# Tuning a nanobody against a DUF3006 protein

The target was a DUF3006 domain-containing protein from a Clostridiales bacterium.

Target sequence: MIDRFLSYSLRWACPIKLVYLQDGQMKTGNITVVSLGEDSFEYTTARKKTPQTMQVADVLAASYARGDDGDTLKKERQAQEKETDEG

Starting nanobody, numbered sequentially along the chain: QVQLQESGGGLVQAGDSLRLSCAASGRTSSILFMGWFRQAPGKEREFVAGITIYRGITHYADFVKGRFTISRDNVKNTVYLQMNSLKPEDTAVYYCAALVSVTTGLSPGIMLYWGQGTQVTVSS

Here is the predicted structure of the unmutated complex.
């Protein structure tokens, strides 16, 4: 579940909403993933463009950002690829 | 669209144990995380322990120091907080919390739901 949103953000270079623990506090924010490792990832925010690192284990929940339905461009690309293969 | 019901609070003496329960109902398949927070009079609500539903990753505040254990029963959509070696400093209202994936509404994505709280009082 969480891995899907991290990969989505990396693939499409778009923000996702995370809820995470930092210094014992629950925090919420939009982040954009710029690299994704097994146990950690690098991300940027609108206010800080220099990559920061977060552990995957510290992410409590993830979702699409407001106004993002998650699959519009992906569905359109899959439909286009499907038409090409049938050719 | 998710309701949380805590139980198991009460009055105990220092050194005693209590087990808190939080049963979730409603659209429980959308729950991503369940956990416990506490609030003592005059203090801010603080995180105690939680567990992610997908990976089962547990989190504990530093002040727990191994005294509390969170667990869950996926079939019953219930999380438990086993509290051992209780101290007077643990006296607070304990709230269950859930992060829930939402598909509709004004703020789509993730909603935070709270239970009504259960009082834990530890006397010396």
């Amino acid at each position: 579940m969480i891995d899907r949103f991290l990969s989505y953000s990396l693939r499409w270079a778009c923000p996702i909403k995370l809820v995470y623990l930092q210094d014992g506090q629950m925090k919420t924010g939009n982040i954009t993933v710029v690299s994704l490792g097994e146990d950690s990832f690098e991300y940027t925010t609108a206010r800080k463009k220099t990559p920061q690192t977060m552990q995957v284990a510290d992410v409590l929940a993830a979702s699409y950002a407001r106004g993002d339905d998650g699959d519009t461009l992906k569905k359109e690309r899959q439909a286009q690829e499907k038409e090409t293969d049938e050719g | 669209q998710v309701q949380l019901q805590e139980s198991g609070g009460g009055l105990v003496q220092a050194g005693d144990s209590l087990r808190l329960s939080c049963a979730a109902s409603g659209r429980t398949s959308s729950i991503l995380f369940m956990g416990w927070f506490r609030q003592a009079p005059g203090k801010e609500r603080e995180f105690v322990a939680g567990i992610t539903i997908y990976r089962g990753i547990t989190h504990y505040a530093d002040f727990v120091k191994g005294r509390f254990t969170i667990s869950r029963d996926n079939v019953k959509n219930t999380v438990y907080l086993q509290m051992n070696s209780l101290k007077p400093e643990d006296t607070a209202v304990y709230y269950c919390a859930a992060l829930v994936s939402v598909t509709t509404g004004l703020s789509p994505g993730i909603m935070l739901y709270w239970g009504q709280g259960t009082q834990v009082t530890v006397s010396s």

Every structure and binding outcome here is a prediction, with no laboratory measurement behind it.

## T52V/P108I

With T52V in CDR2 and P108I in CDR3, computed binding went up, and this variant became the template. Valine kept threonine's contact with target L60. P108 had made no lasting contact, whereas I108 lay against target F5 and Y64 and formed a backbone-to-backbone hydrogen bond with Y64.

Nearby, binder L106 reached target D69 and binder S107 hydrogen-bonded to the backbone of target D68, although binder H59 left target L60. Proline has no backbone NH, so replacing it may have helped the loop dock, but neither substitution was tested alone.

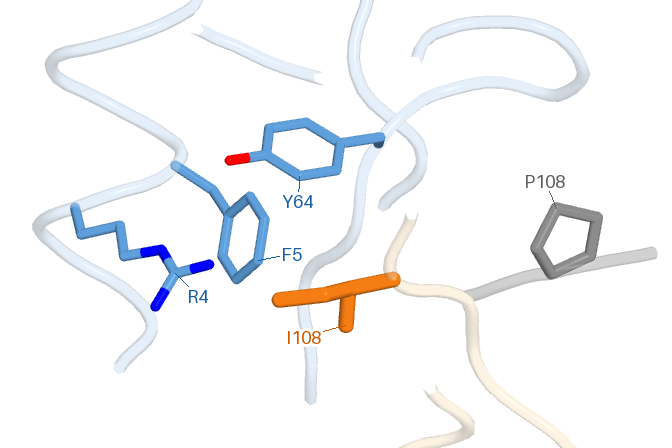
P108I near target R4, F5 and Y64, with the old binder overlaid on the new pose, the old side chain in gray, the new one in orange and target residues in blue. The close-ups each come from a single predicted structure, whose polar contacts are dashed; the text counts only contacts that most of the models share.

## I110S

Predicted affinity fell sharply with I110S in CDR3. The template's isoleucine covered V19, A61, A62 and S63, a largely nonpolar patch on the target's strands. With serine, the nanobody could not be placed reliably. A small polar side chain probably left too much of that patch uncovered.

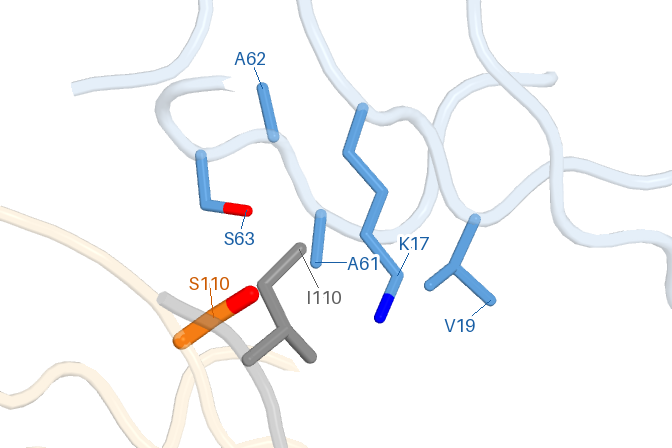
I110S beside target K17, V19 and A61 to S63.

## F33S/I110V/L112W

Combining F33S in CDR1 with I110V and L112W in CDR3 gave a variant far inferior by the score. In the template, F33 touched target L60, I110 covered the patch around target A61, and L112 met target M26. Shrinking the first two and enlarging the third left no dependable model of the complex, and the blame could not be divided among them.

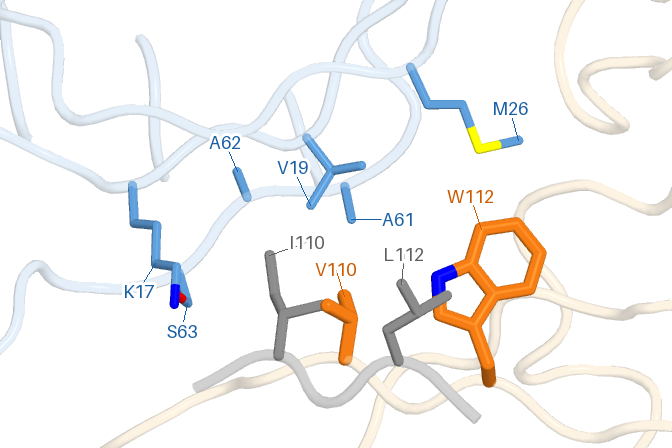
I110V and L112W with target K17, V19, M26 and A61 to S63.

## I110W

The I110W variant was predicted to bind much more weakly. Tryptophan kept target V19 and A61 but traded A62 and S63 for K17 and T28. Binder F33 picked up target M26, while binder Y54 lost target M1, and binder L106 and S107 let go of the target's D68–D69 loop.

The large ring may have shifted CDR3 out of place. Together with the serine result, this suggested that position 110 needed the right size as well as hydrophobicity.

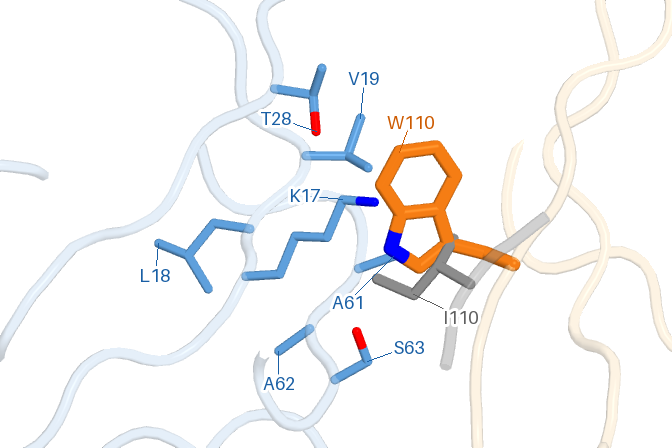
I110W among target K17 to V19, T28 and A61 to S63.

## L32D

L32D in CDR1 raised predicted affinity and was carried into the template. Aspartate touched target A61 just as leucine had, and the only other difference was that binder Y54 lost its contact with target M1. These contacts did not explain the gain. A short, charged side chain might suit a partly exposed spot, but no new salt bridge or hydrogen bond appeared.

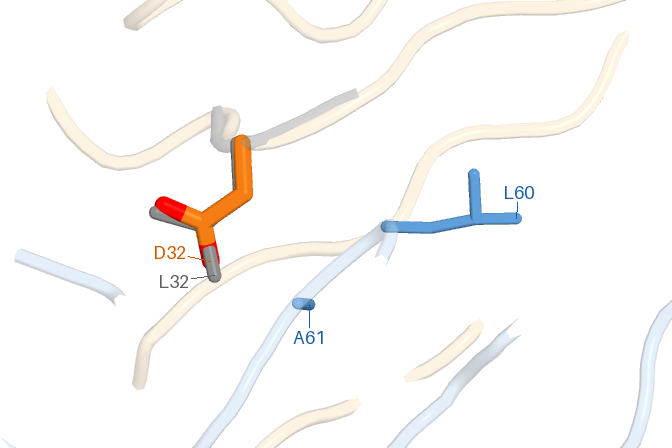
L32D next to target L60 and A61.

## Y54E/L99I/L106D

Computed binding went down with Y54E in CDR2 plus L99I and L106D in CDR3. Position 54 only grazed target M1 before and after. I99 held target V19 and L60 but lost A61, and D106 gave up leucine's contacts with target D69 and L73, perhaps because it brought a negative charge near D69.

CDR3 also rearranged. Binder V102 gained a backbone hydrogen bond to target S63, binder T103 met target F5, and binder I110 reached target K17. However, binder S107 and I108 lost their hydrogen bonds, and I108 left target F5. The new contacts apparently did not make up for the old ones.

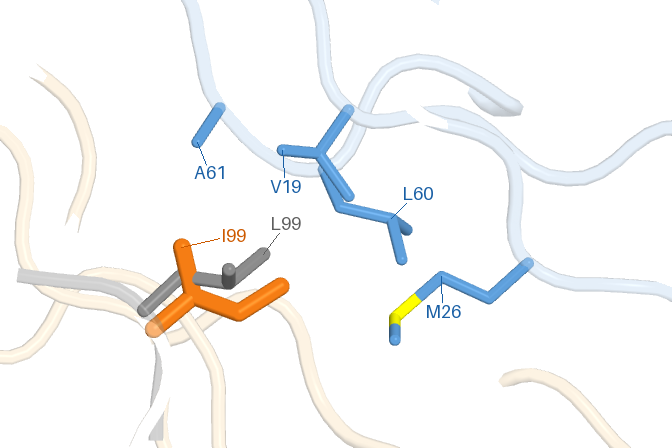
L99I with target V19, M26, L60 and A61.

## D32M/I110M

Methionine at two sites, D32M/I110M, was inferior to the template by the score. M32 still touched target A61, and M110 kept all of isoleucine's partners while adding target K17. Elsewhere, binder L99 lost target L60. A flexible methionine may have fitted less snugly than a branched isoleucine, though removing D32 could equally have been responsible.

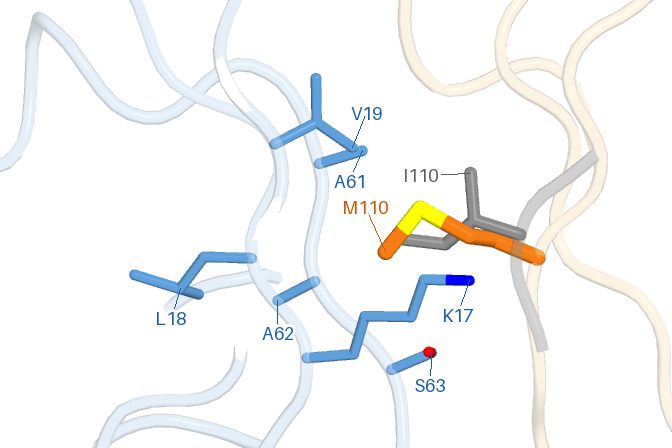
I110M facing target K17 to V19 and A61 to S63.

## Y54L/I57N/M111E

The variant carrying Y54L and I57N in CDR2 and M111E in CDR3 was predicted to bind more tightly, and it took over as the template. Position 54 still only brushed target M1, and position 111 made no persistent contact with either side chain.

The visible change was at binder position 57. Isoleucine had leaned against target A57, in a helix, whereas asparagine hydrogen-bonded to that residue's backbone. An amide suits an accessible backbone group, which made this a plausible source of the gain, although the other substitutions may have contributed.

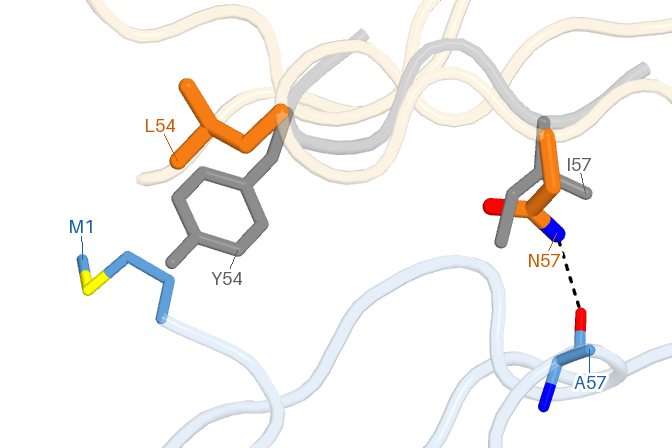
Y54L and I57N near target M1 and A57.

## D32Y/F33L/S101A

D32Y and F33L in CDR1, together with S101A in CDR3, sent computed binding far down. The template's D32 and F33 sat against target A61 and L60, respectively, while S101 had no regular partner. The variant's placement was too uncertain to read new contacts from it. Disturbing the adjacent CDR1 contacts seemed the likelier cause.

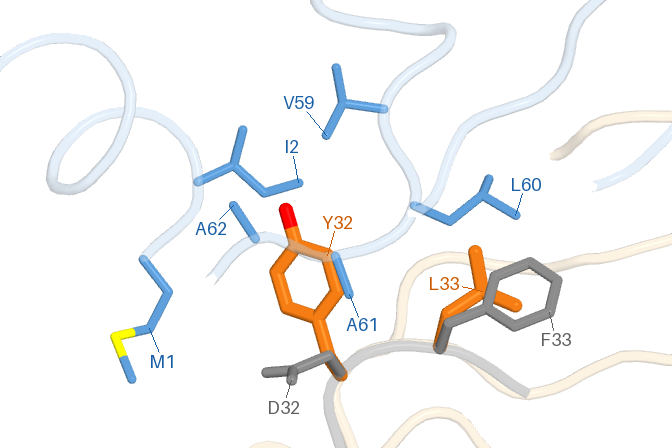
D32Y and F33L, with the variant overlaid on the earlier design's pose, beside target M1, I2 and V59 to A62.

## F33V

On its own, F33V caused a large fall in predicted affinity. Phenylalanine had rested on target L60, and with valine no trustworthy binding arrangement emerged. Valine is also hydrophobic, so the loss probably came down to the ring's reach and flat shape, which may have supported the nanobody's own loops too.

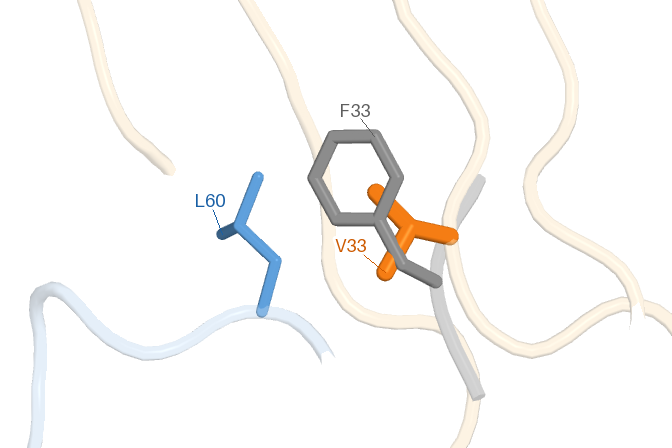
F33V beside target L60.

## R55L

The CDR2 substitution R55L was predicted to weaken binding. Arginine had made only glancing contact with target I2, D3 and V56, and leucine had no consistent contact at all. A positive charge near the acidic D3 may have helped from a distance, even without a stable salt bridge.

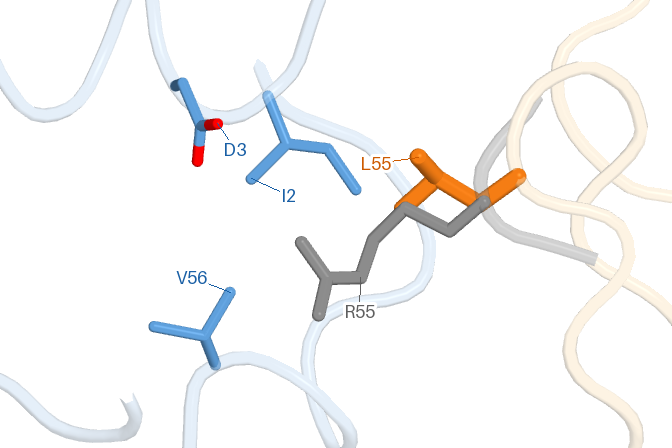
R55L near target I2, D3 and V56.

## F33L/S101T

Pairing F33L with S101T produced a variant that was predicted to bind far more weakly. Once again, replacing the ring that met target L60 left the complex without a reliable structure. S101 had not been a steady part of the interface, so suspicion fell mainly on F33L, in line with the valine result, though leucine was never tested alone.

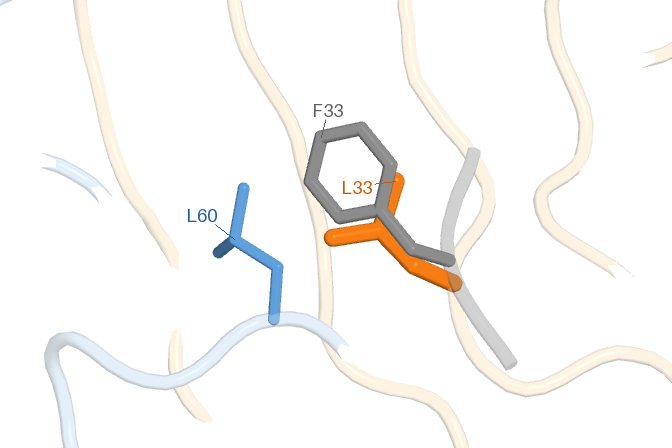
F33L next to target L60.

## D32W/I108F

Predicted affinity fell with D32W in CDR1 and I108F in CDR3. W32 spread beyond target A61 to M1, I2, F5 and A62. F108 touched target F5, S63 and Y64 but lacked the backbone hydrogen bond to Y64.

Binder F33 and H59 gained target M26 and D58, respectively. Meanwhile, binder L106 and S107 lost the target's D68–D69 loop, and binder I110 lost target V19. The bulky rings seemed to win new surface at the expense of CDR3's fit.

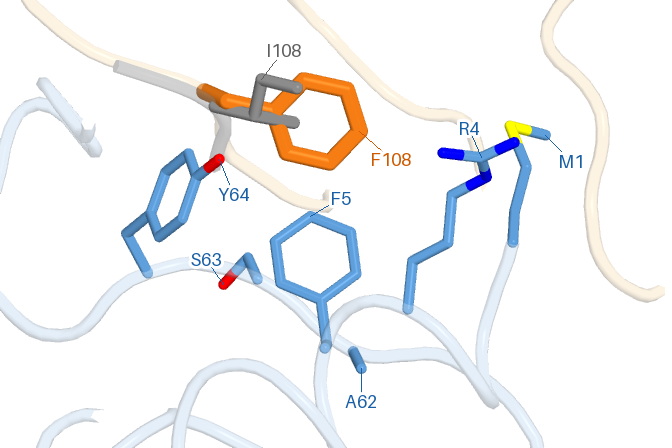
I108F with target M1, R4, F5 and A62 to Y64.

## V52F/S107G/I108T

V52F in CDR2, with S107G and I108T in CDR3, lowered computed binding. F52 kept target L60 and added I2. G107 lost serine's hydrogen bond and only skimmed target D68, while T108 hydrogen-bonded to the backbone of target Y64 but gave up the nonpolar contacts with F5 and Y64.

In the framework, binder F37 gained target L21, and binder E44 met and hydrogen-bonded to target Q25. Yet binder D32 left target A61, binder H59 left target L21, and binder N57 lost its hydrogen bond. The whole nanobody may have tilted, which made individual effects hard to separate.

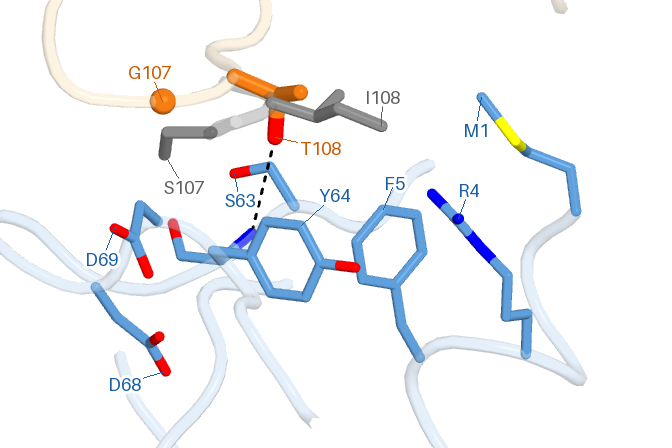
I108T and S107G near target M1, R4, F5, S63, Y64, D68 and D69.

## F33Y

With F33Y, computed binding went down, though less steeply than with valine. Tyrosine preserved the contact with target L60, but binder D32 lost target A61 and binder V52 lost target L60. Keeping the ring apparently preserved much of the fit, while the added hydroxyl may have nudged its neighbours away.

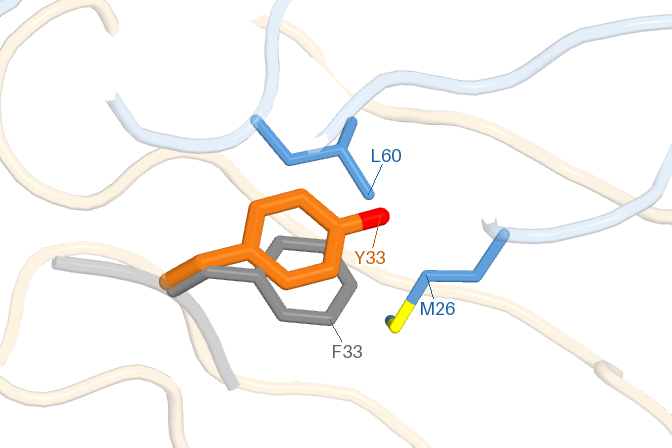
F33Y with target M26 and L60.

## L99M

L99M in CDR3 was far inferior to the template by the score. Methionine kept target V19 and A61 but exchanged L60 for M26. Around it, binder D32 lost target A61, binder I110 lost target V19, and binder L112 lost target M26. Leucine's particular branching probably helped this cluster fit together, an idea consistent with the contact lost in the earlier variant containing L99I.

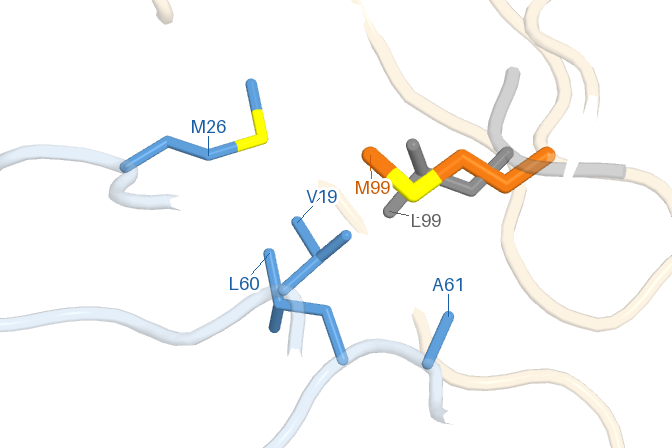
L99M among target V19, M26, L60 and A61.

## The final design

The best design was the Y54L/I57N/M111E variant, which also inherited T52V, P108I and L32D. It was predicted to bind far more tightly than the starting nanobody, and its interface was modelled with confidence.

Final sequence: QVQLQESGGGLVQAGDSLRLSCAASGRTSSIDFMGWFRQAPGKEREFVAGIVILRGNTHYADFVKGRFTISRDNVKNTVYLQMNSLKPEDTAVYYCAALVSVTTGLSIGIELYWGQGTQVTVSS

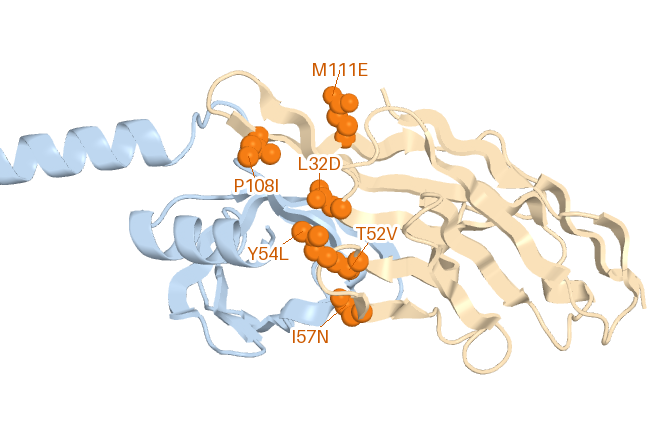
The final complex, with the target in pale blue, the binder in pale orange and side chains that differ from the start as orange spheres.

## What this target wants

The predictions favored closely fitted hydrophobic side chains over the target's strands, especially V19, L60 and A61. Binder F33, L99 and I110 carried this core, and single substitutions at each lowered predicted affinity. The preferences were an unhydroxylated aromatic ring at 33, leucine at 99 and a medium, branched side chain at 110. Around them, binder V52 met target L60, binder F37 and L112 met target M26, and binder F47 and H59 met target L21.

Beyond that core, the favored designs hydrogen-bonded to the target's backbone: binder N57 and H59 to A57, binder S107 to D68, and binder I108 to Y64. They also kept aliphatic side chains at binder 108, against target F5 and Y64, and at binder 106, against target D69 and L73. Most of this evidence came from combined substitutions. Single substitutions supported aspartate over leucine at binder 32 and arginine over leucine at binder 55.

The predictions argued against shrinking F33, shrinking or enlarging I110, and treating similar hydrophobic residues as interchangeable. Extra contacts were a poor guide, since variants that gained them while loosening CDR3's hold on target Y64 or the D68–D69 loop were predicted to bind more weakly.